Design review of a nanobody against a Nitrospinota pyrophosphokinase

The target was 2-amino-4-hydroxy-6-hydroxymethyldihydropteridine pyrophosphokinase from Nitrospinota, an enzyme of folate biosynthesis. The site comprised one face of a helix, neighbouring strands and a loop near the C-terminus. All structures and outcomes here were computational predictions, and none was measured in an assay.

Target sequence: MSGHSVYIGIGSNVGNKIDNCIKGIDEIGKIKGSKIIFVSSFYKTEPISNINQDWFINCVVKIETDLTPYFLLSDLQDIEKRLGRKRHIKNGPRTIDLDILLYDNLIVNEDRLKIPHPEIHKRRFVLEPLAEIDENLIHPIIKKSISLLLNKVGKEQKVEPLWNWIKPDILLLKVQ

Starting nanobody: EVQLVESGGGLVQAGGSLRLSCVASGISSSLYAAAWYRQPPGNERDWVATILLRLTKYADSVKGRFTVSRDNAKNTLYLQMNSLEPEDTATYYCWDLAYDIWGQGTLVTVSS

Predicted starting complex, target first:
């Protein structure tokens, strides 16, 4: 088995955020030498400290890939550019953010690429979907499970699974 | 602009099968995240099944009898309904999660 286990964070806060994330997931699944193993729930996420930003839709995907970290990064950046070319504001916020969170147990600390993503342990909107996929996964630098990191992060930022808004009573809930 | 059109409803005897279709038209609709709901006569709309790419979930009342699937080439969502019961009588609606749009519904009547 030659595949690498990679976790990718996906977020969007402009335009049709759910559609953007879905298209991002679909494009990730088309990356040659790669396949999607698991897609977390979508989460509605309150923006941190920026009153000029809308709420985010976030999720995490687990993939298996033959690509090296830099080739994978290049493909993810190409996806961001293709999907961002549909935005209404030039040089504005990206339509979609695609971040490599973890790549096996690798540690990469370079100007253009940091693995594990340096903010995992601070971001509830990353830890919630990541724990949904594999709560026992060990952060290769911090040496703690995702579930332990999630328990340690504050609950000040509101992060709610989108399914709560869709399933129980569609007459009372609308998704932006 | 995206529109959804359901079809395939009709009258069927208990124990029978039907396949419903939901065709999306419009430039960017894909039904990648979509759901089936149903509204029994005189009742509220109930969730039946959801699809997100390849992942599916079903209401307990239909699990094992209904199957949702998607044909990307035809931009079409399907609901295969087997072992139909009179309780399955309802108008069935397709819903696109990303665009928050509904079809007009297709009526399924299951006779005893």
């Amino acid at each position: 088995m030659s595949g690498h286990s990679v976790y990718i964070g996906i977020g969007s806060n402009v335009g049709n955020k759910i559609d953007n994330c879905i298209k991002g997931i679909d494009e990730i699944g088309k990356i040659k030498g790669s396949k999607i193993i698991f897609v977390s729930s979508f989460y509605k996420t309150e923006p941190i400290s920026n009153i000029n930003q809308d709420w985010f839709i976030n999720c995490v995907v687990k993939i298996e890939t033959d690509l090296t970290p830099y080739f994978l990064l290049s493909d993810l950046q190409d996806i961001e550019k293709r999907l961002g070319r549909k935005r209404h504001i030039k040089n504005g916020p990206r339509t979609i953010d695609l971040d490599i969170l973890l790549y096996d147990n690798l540690i990469v600390n370079e100007d253009r690429l940091k693995i594990p993503h340096p903010e995992i342990h601070k971001r509830r909107f990353v830890l919630e979907p990541l724990a949904e996929i594999d709560e026992n996964l060990i952060h290769p630098i911090i040496k703690k499970s995702i579930s332990l990191l999630l328990n340690k992060v504050g609950k000040e930022q509101k992060v709610e699974p989108l399914w709560n808004w869709i399933k129980p009573d569609i007459l009372l809930l609308k998704v932006q | 602009e995206v529109q959804l059109v359901e079809s395939g409803g009709g009258l069927v005897q208990a124990g029978g099968s039907l396949r419903l279709s939901c065709v999306a038209s419009g430039i960017s609709s894909s039904l990648y995240a979509a759901a089936w709901y149903r509204q029994p006569p005189g009742n509220e709309r109930d969730w039946v099944a959801t699809i997100l790419l390849r992942l599916t979930k079903y209401a307990d009342s239909v699990k094992g009898r209904f199957t949702v699937s998607r044909d990307n080439a035809k931009n079409t969502l399907y609901l295969q309904m087997n072992s139909l019961e009179p309780e399955d009588t309802a108008t069935y609606y397709c819903w696109d999660l990303a665009y928050d749009i509904w079809g007009q519904g297709t009526l399924v009547t299951v006779s005893s």

Residues are numbered sequentially along each chain, not by an antibody scheme. At the start, the binder's Tyr32 and Ala33 in CDR1 rested on target Ile22, and its Leu53 in CDR2 met target Ile25. In CDR3, Trp95 and Leu97 reached target Ile166, while Ala98 and Tyr99 lay against target Asp19.

The first variant, A98E in CDR3, ranked worse than the start. Binder Ala98 had fitted against target Ile18 and Asp19, with a backbone hydrogen bond to Asn16. With glutamate, the binder could not be placed reliably. A longer, acidic side chain may have been both crowded and repelled by Asp19.

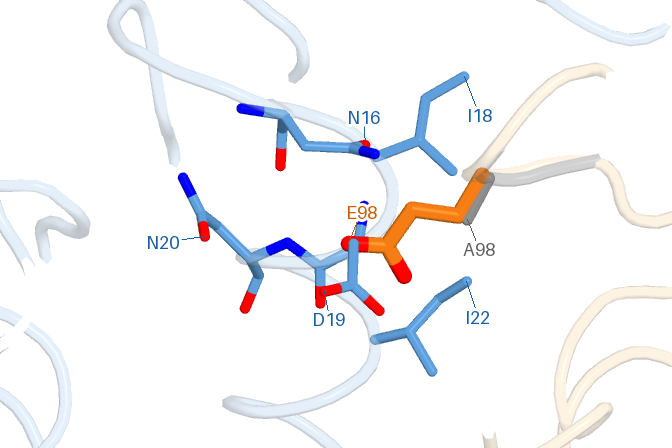
A98E is overlaid on the earlier pose, with the old side chain gray, the new one orange and target residues including Asn16, Ile18 and Asp19 blue. The close-ups each come from a single predicted structure, whose polar contacts are dashed; the description keeps to bonds found in a majority of the models.

Y99H, at the adjacent position, was predicted to be deleterious. The binder's tyrosine had both touched and hydrogen bonded to target Asp19, and the variant had no dependable binding pose. The shorter histidine perhaps could not reproduce that interaction.

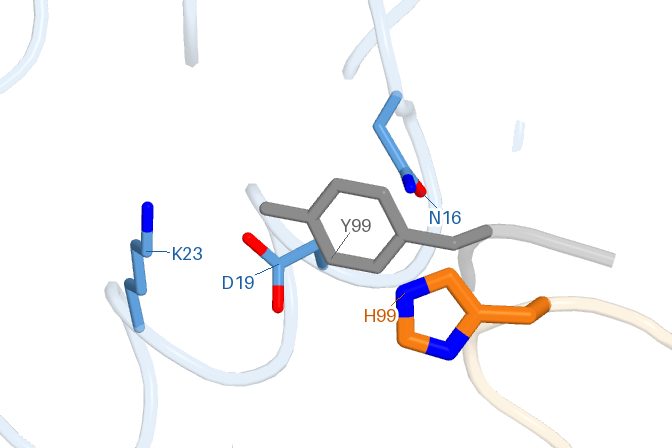
Y99H is shown with target Asn16, Asp19 and Lys23.

A98S came out behind in the prediction, again leaving the pose uncertain. Serine adds only a hydroxyl to alanine, so this result and the glutamate one suggested that the spot beside target Ile18 suited a small, nonpolar group.

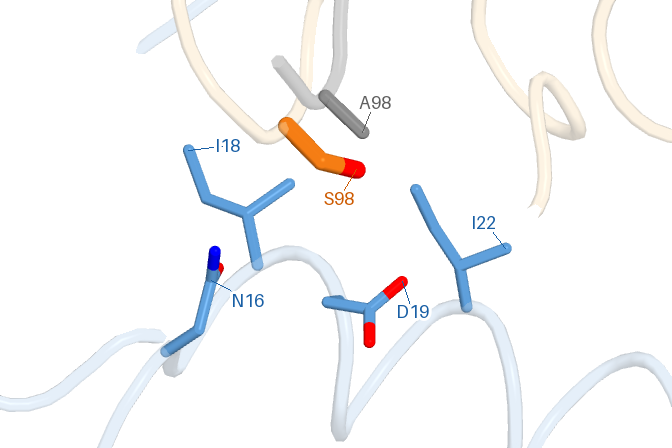
A98S is shown with target Asn16, Ile18, Asp19 and Ile22.

T50N in CDR2 ranked better and became the incumbent, the design on which further mutations were made. Binder Thr50 had made no consistent contact, whereas Asn50 lay against target Trp163 and Trp165. The pose shifted: binder Leu52 and Leu55 reached Trp165, framework Trp47 met target Pro168, and binder Trp95 left target Ile166. An amide can lie flat against aromatic rings, but the benefit probably also reflected this broader engagement of the loop.

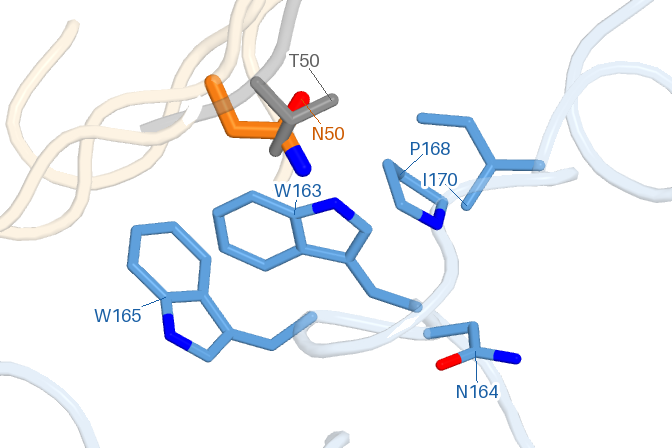
T50N is shown with target Trp163, Asn164, Trp165 and Pro168.

Pairing A34Y in CDR1 with A98Y was predicted to be severely damaging. Binder Ala34 had only grazed target Trp163, while Ala98 had sat against target Ile18 and Asp19. No reliable pose emerged with the tyrosines. Excess bulk was a plausible cause, although this variant could not apportion the blame.

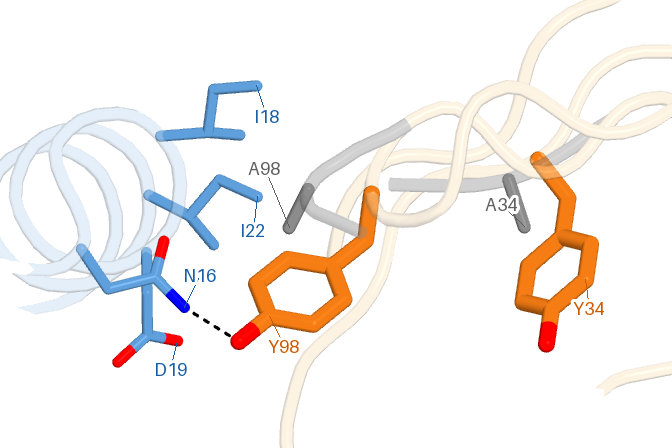
A98Y and A34Y are shown with target Asn16, Ile18, Asp19 and Ile22.

Y32L with the reversion N50T was predicted to be neutral, and the incumbent stayed. In a shifted pose, binder Leu32 settled against target Ile22, which Tyr32 had by then only brushed. Thr50 gave up the target's Trp163 and Trp165 for a marginal contact with Ile170. Better packing on the helix may have offset the loss at the tryptophans.

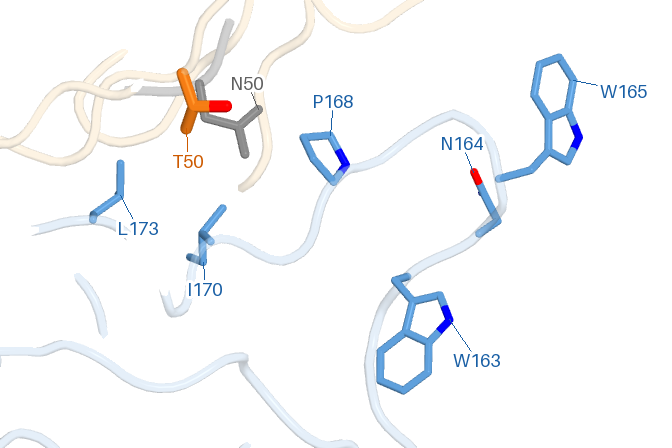
N50T is shown with target Trp163, Trp165 and Ile170.

For T56D in CDR2 together with L97Q in CDR3, the predicted effect was negative. Binder position 56 skimmed target Trp165 before and after. Leu97 had contacted target Ile18, Phe42 and Trp163, and glutamine lost Ile18. Elsewhere, binder Tyr37 gained target Leu172 and binder Lys57 hydrogen bonded to the backbone of target Ile166. Placing a polar amide in a hydrophobic patch may have outweighed these gains, though neither mutation was tested alone.

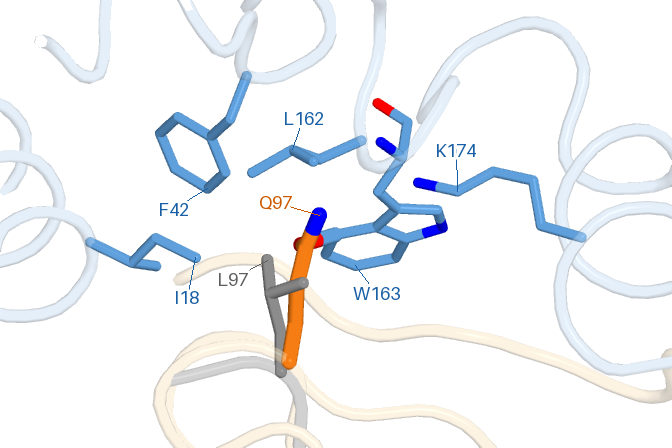
L97Q is shown with target Ile18, Phe42, Leu162 and Trp163.

L97Y ranked worse than the incumbent. The tyrosine kept target Ile18 but exchanged Phe42 and Trp163 for Ile166 as the pose moved. CDR2 also loosened, with Asn50, Leu52 and Leu55 losing target Trp163, Val39 and Trp165, respectively. The hydrophobic patch may have been unable to accommodate the tyrosine's polar tip.

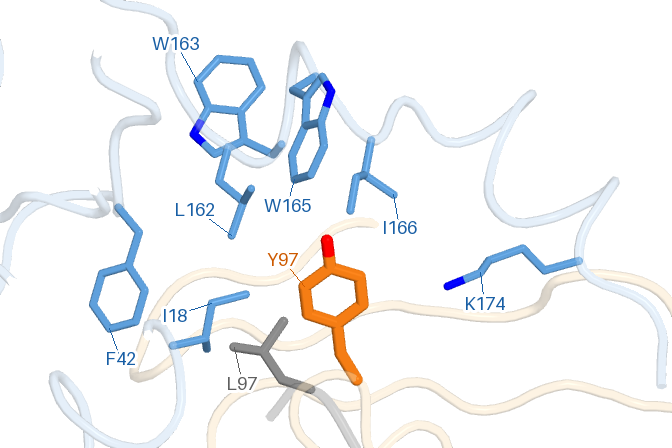
L97Y is shown with target Ile18, Phe42, Trp163 and Ile166.

The variant carrying L52I and L97E came out far behind in the prediction. Binder Leu52 had spanned target Ile22, Val39, Trp163 and Trp165, and Leu97 had occupied the patch around target Phe42. The new pose could not be established. Burying a charge at 97 was a likely penalty, but altered branching at 52 could also have contributed.

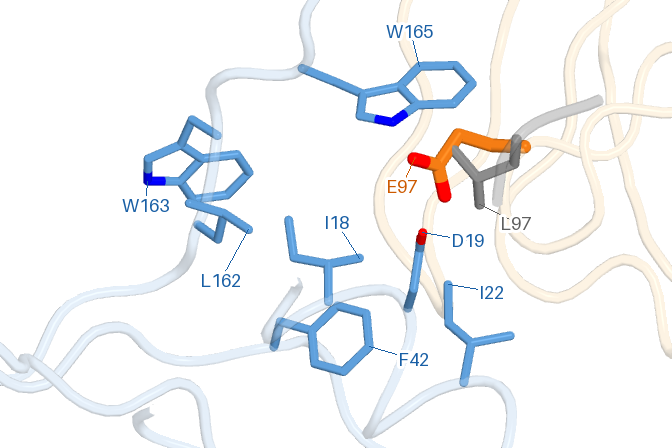
L97E is shown with target Ile18, Phe42, Leu162 and Trp163.

L97F was predicted to be beneficial and was carried forward. Like leucine, the binder's Phe97 contacted target Ile18 and Phe42, but in this model it reached Leu162 in place of Trp163. A larger, wholly nonpolar side chain seemed to fill the patch better. The contrast with tyrosine pointed to the hydroxyl, rather than the ring, as the earlier problem.

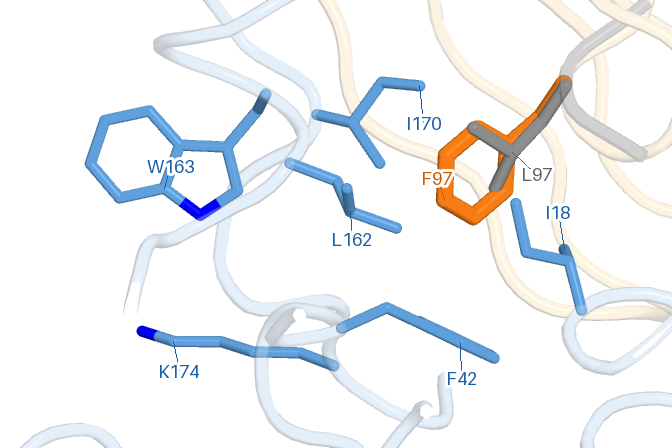
L97F is shown with target Ile18, Phe42, Leu162 and Trp163.

R54T and K57S, both in CDR2, together came out ahead in the prediction and gave the next incumbent. Binder position 54 made no lasting contact with either side chain. Lys57 had also been unengaged, but Ser57 hydrogen bonded to the backbone of target Trp165. Binder Asn50 gained a bond to that backbone too, and Tyr99 regained its bond to target Asp19. A short hydroxyl side chain plausibly suited a close approach to the loop, although removing positive charge at either position might also have helped.

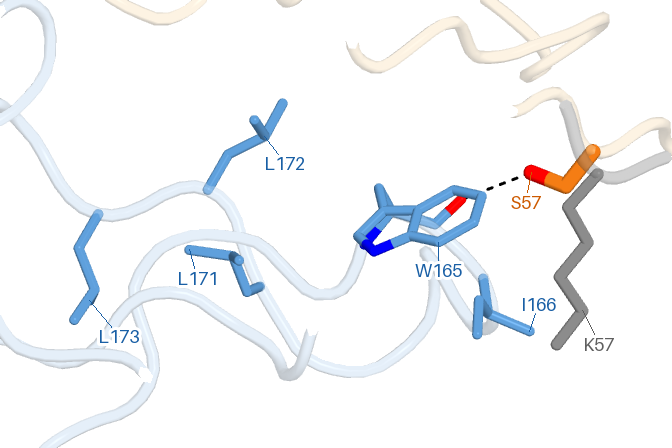
K57S is shown with target Trp165, Ile166 and Leu172.

A34Y on its own had a strongly negative predicted effect. Binder Ala34 had been at the edge of target Trp163, and tyrosine found no stable contact. The pose changed, bringing binder Phe97 onto target Trp165 but pulling Ala33 and Asn50 off target Trp163, and Trp47 off target Pro168. The large ring probably disturbed the binder's own packing beneath the interface.

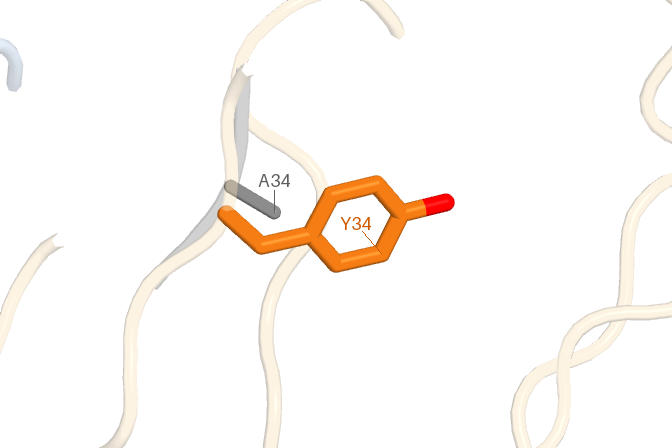
A34Y is shown with no target residue near enough to be drawn.

Y32E combined with A33Y in CDR1 ranked far worse. Both original residues had leaned on target Ile22, with Ala33 also against target Trp163, and the variant yielded no trustworthy pose. Tyrosine may have been too large for the space at 33, or glutamate may have been repelled by target Asp26. The two effects were not separated.

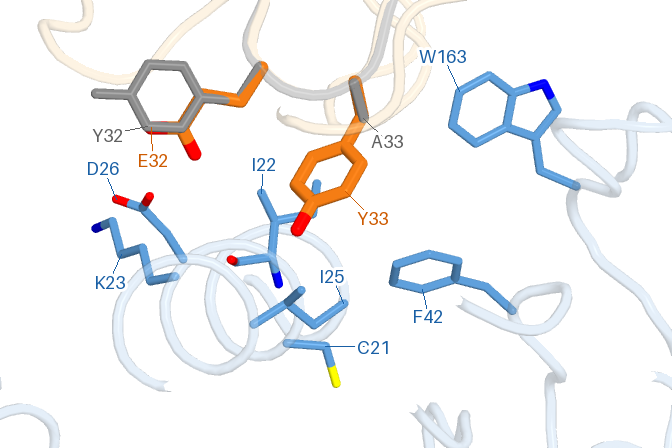
A33Y and Y32E are overlaid on the earlier pose with target Ile22, Asp26, Phe42 and Trp163.

I51L in CDR2 was predicted to be advantageous and was kept. Either side chain made only glancing contact with target Trp163. Binder Leu52 gained packing against that tryptophan, while Tyr32 lost its packing against target Ile22 and Tyr99 its hydrogen bond to target Asp19. These contacts did not clearly explain the gain.

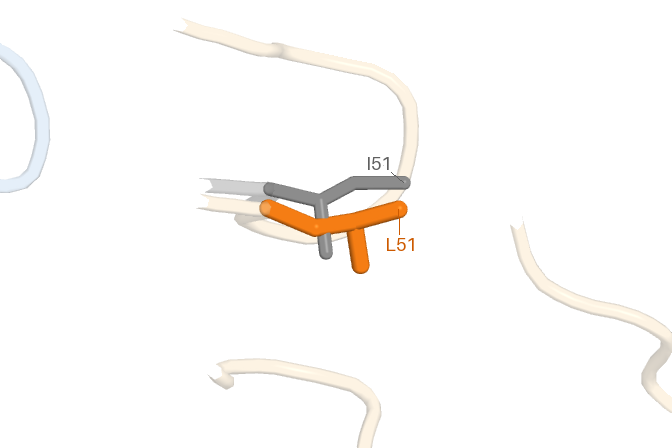
I51L is shown without target residues, as none lay close enough to draw.

S29F with Y32R, both in CDR1, ranked better and replaced the incumbent. Binder Ser29 had scarcely reached target Asp19 and Lys23, whereas Phe29 lay against Ile22 and Lys23. Position 32 stayed peripheral, with arginine brushing target Ile22 and Asp26, and binder Trp95 lost a contact with target Leu172. The new ring probably covered nonpolar surface on the helix, and arginine may have complemented Asp26, but neither mutation was isolated.

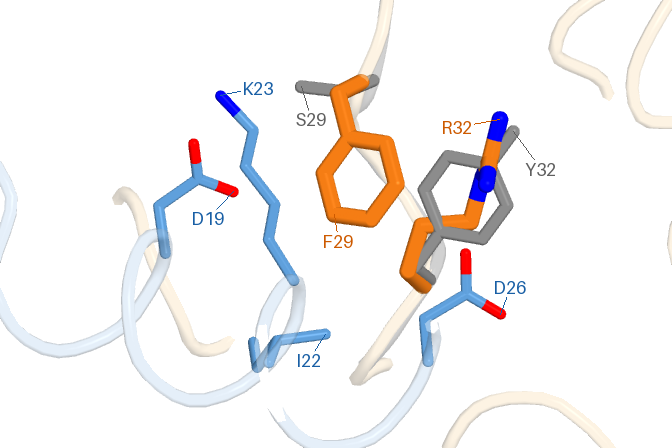
S29F and Y32R are shown with target Asp19, Ile22, Lys23 and Asp26.

That variant was the best overall. It carried S29F, Y32R, T50N, I51L, R54T, K57S and L97F, ranked far better than the start and had a confidently predicted interface.

Final nanobody: EVQLVESGGGLVQAGGSLRLSCVASGISFSLRAAAWYRQPPGNERDWVANLLLTLTSYADSVKGRFTVSRDNAKNTLYLQMNSLEPEDTATYYCWDFAYDIWGQGTLVTVSS

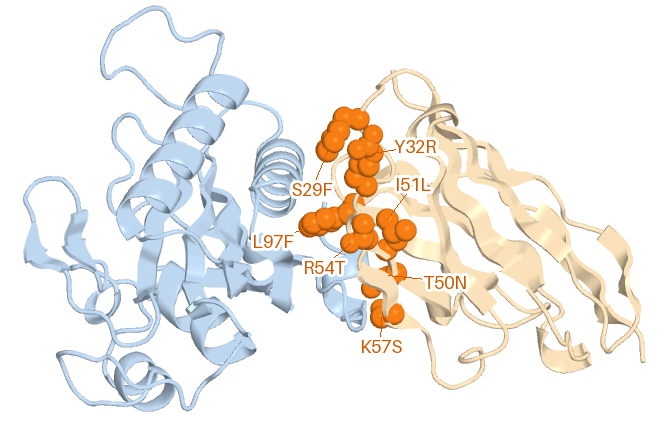
The final complex is shown with the target pale blue, the binder pale orange and side chains that differ from the start as orange spheres.

Overall, the predictions favored a largely hydrophobic interface centred on target Trp163 and Trp165 and extending onto the helix. Phenylalanine was the best residue tried at binder position 97, where it contacted target Ile18, Phe42, Leu162 and Trp163 in the final model. Binder Leu52 and Leu55 covered target Val39 and Trp165, binder Phe29 and Leu53 covered the helix around target Ile22, and binder Trp47 and Trp95 met target Pro168 and Trp163, respectively. Short polar side chains suited the loop, with binder Asn50 and Ser57 hydrogen bonding to the target backbone between Asn164 and Ile166.

The predictions also favored keeping alanine at binder positions 34 and 98 and tyrosine at 99, along with alanine at 33 on the weaker evidence of a paired mutation. The changes they argued against were added bulk at those alanines, even a small polar group at 98, and polar or charged groups at 97.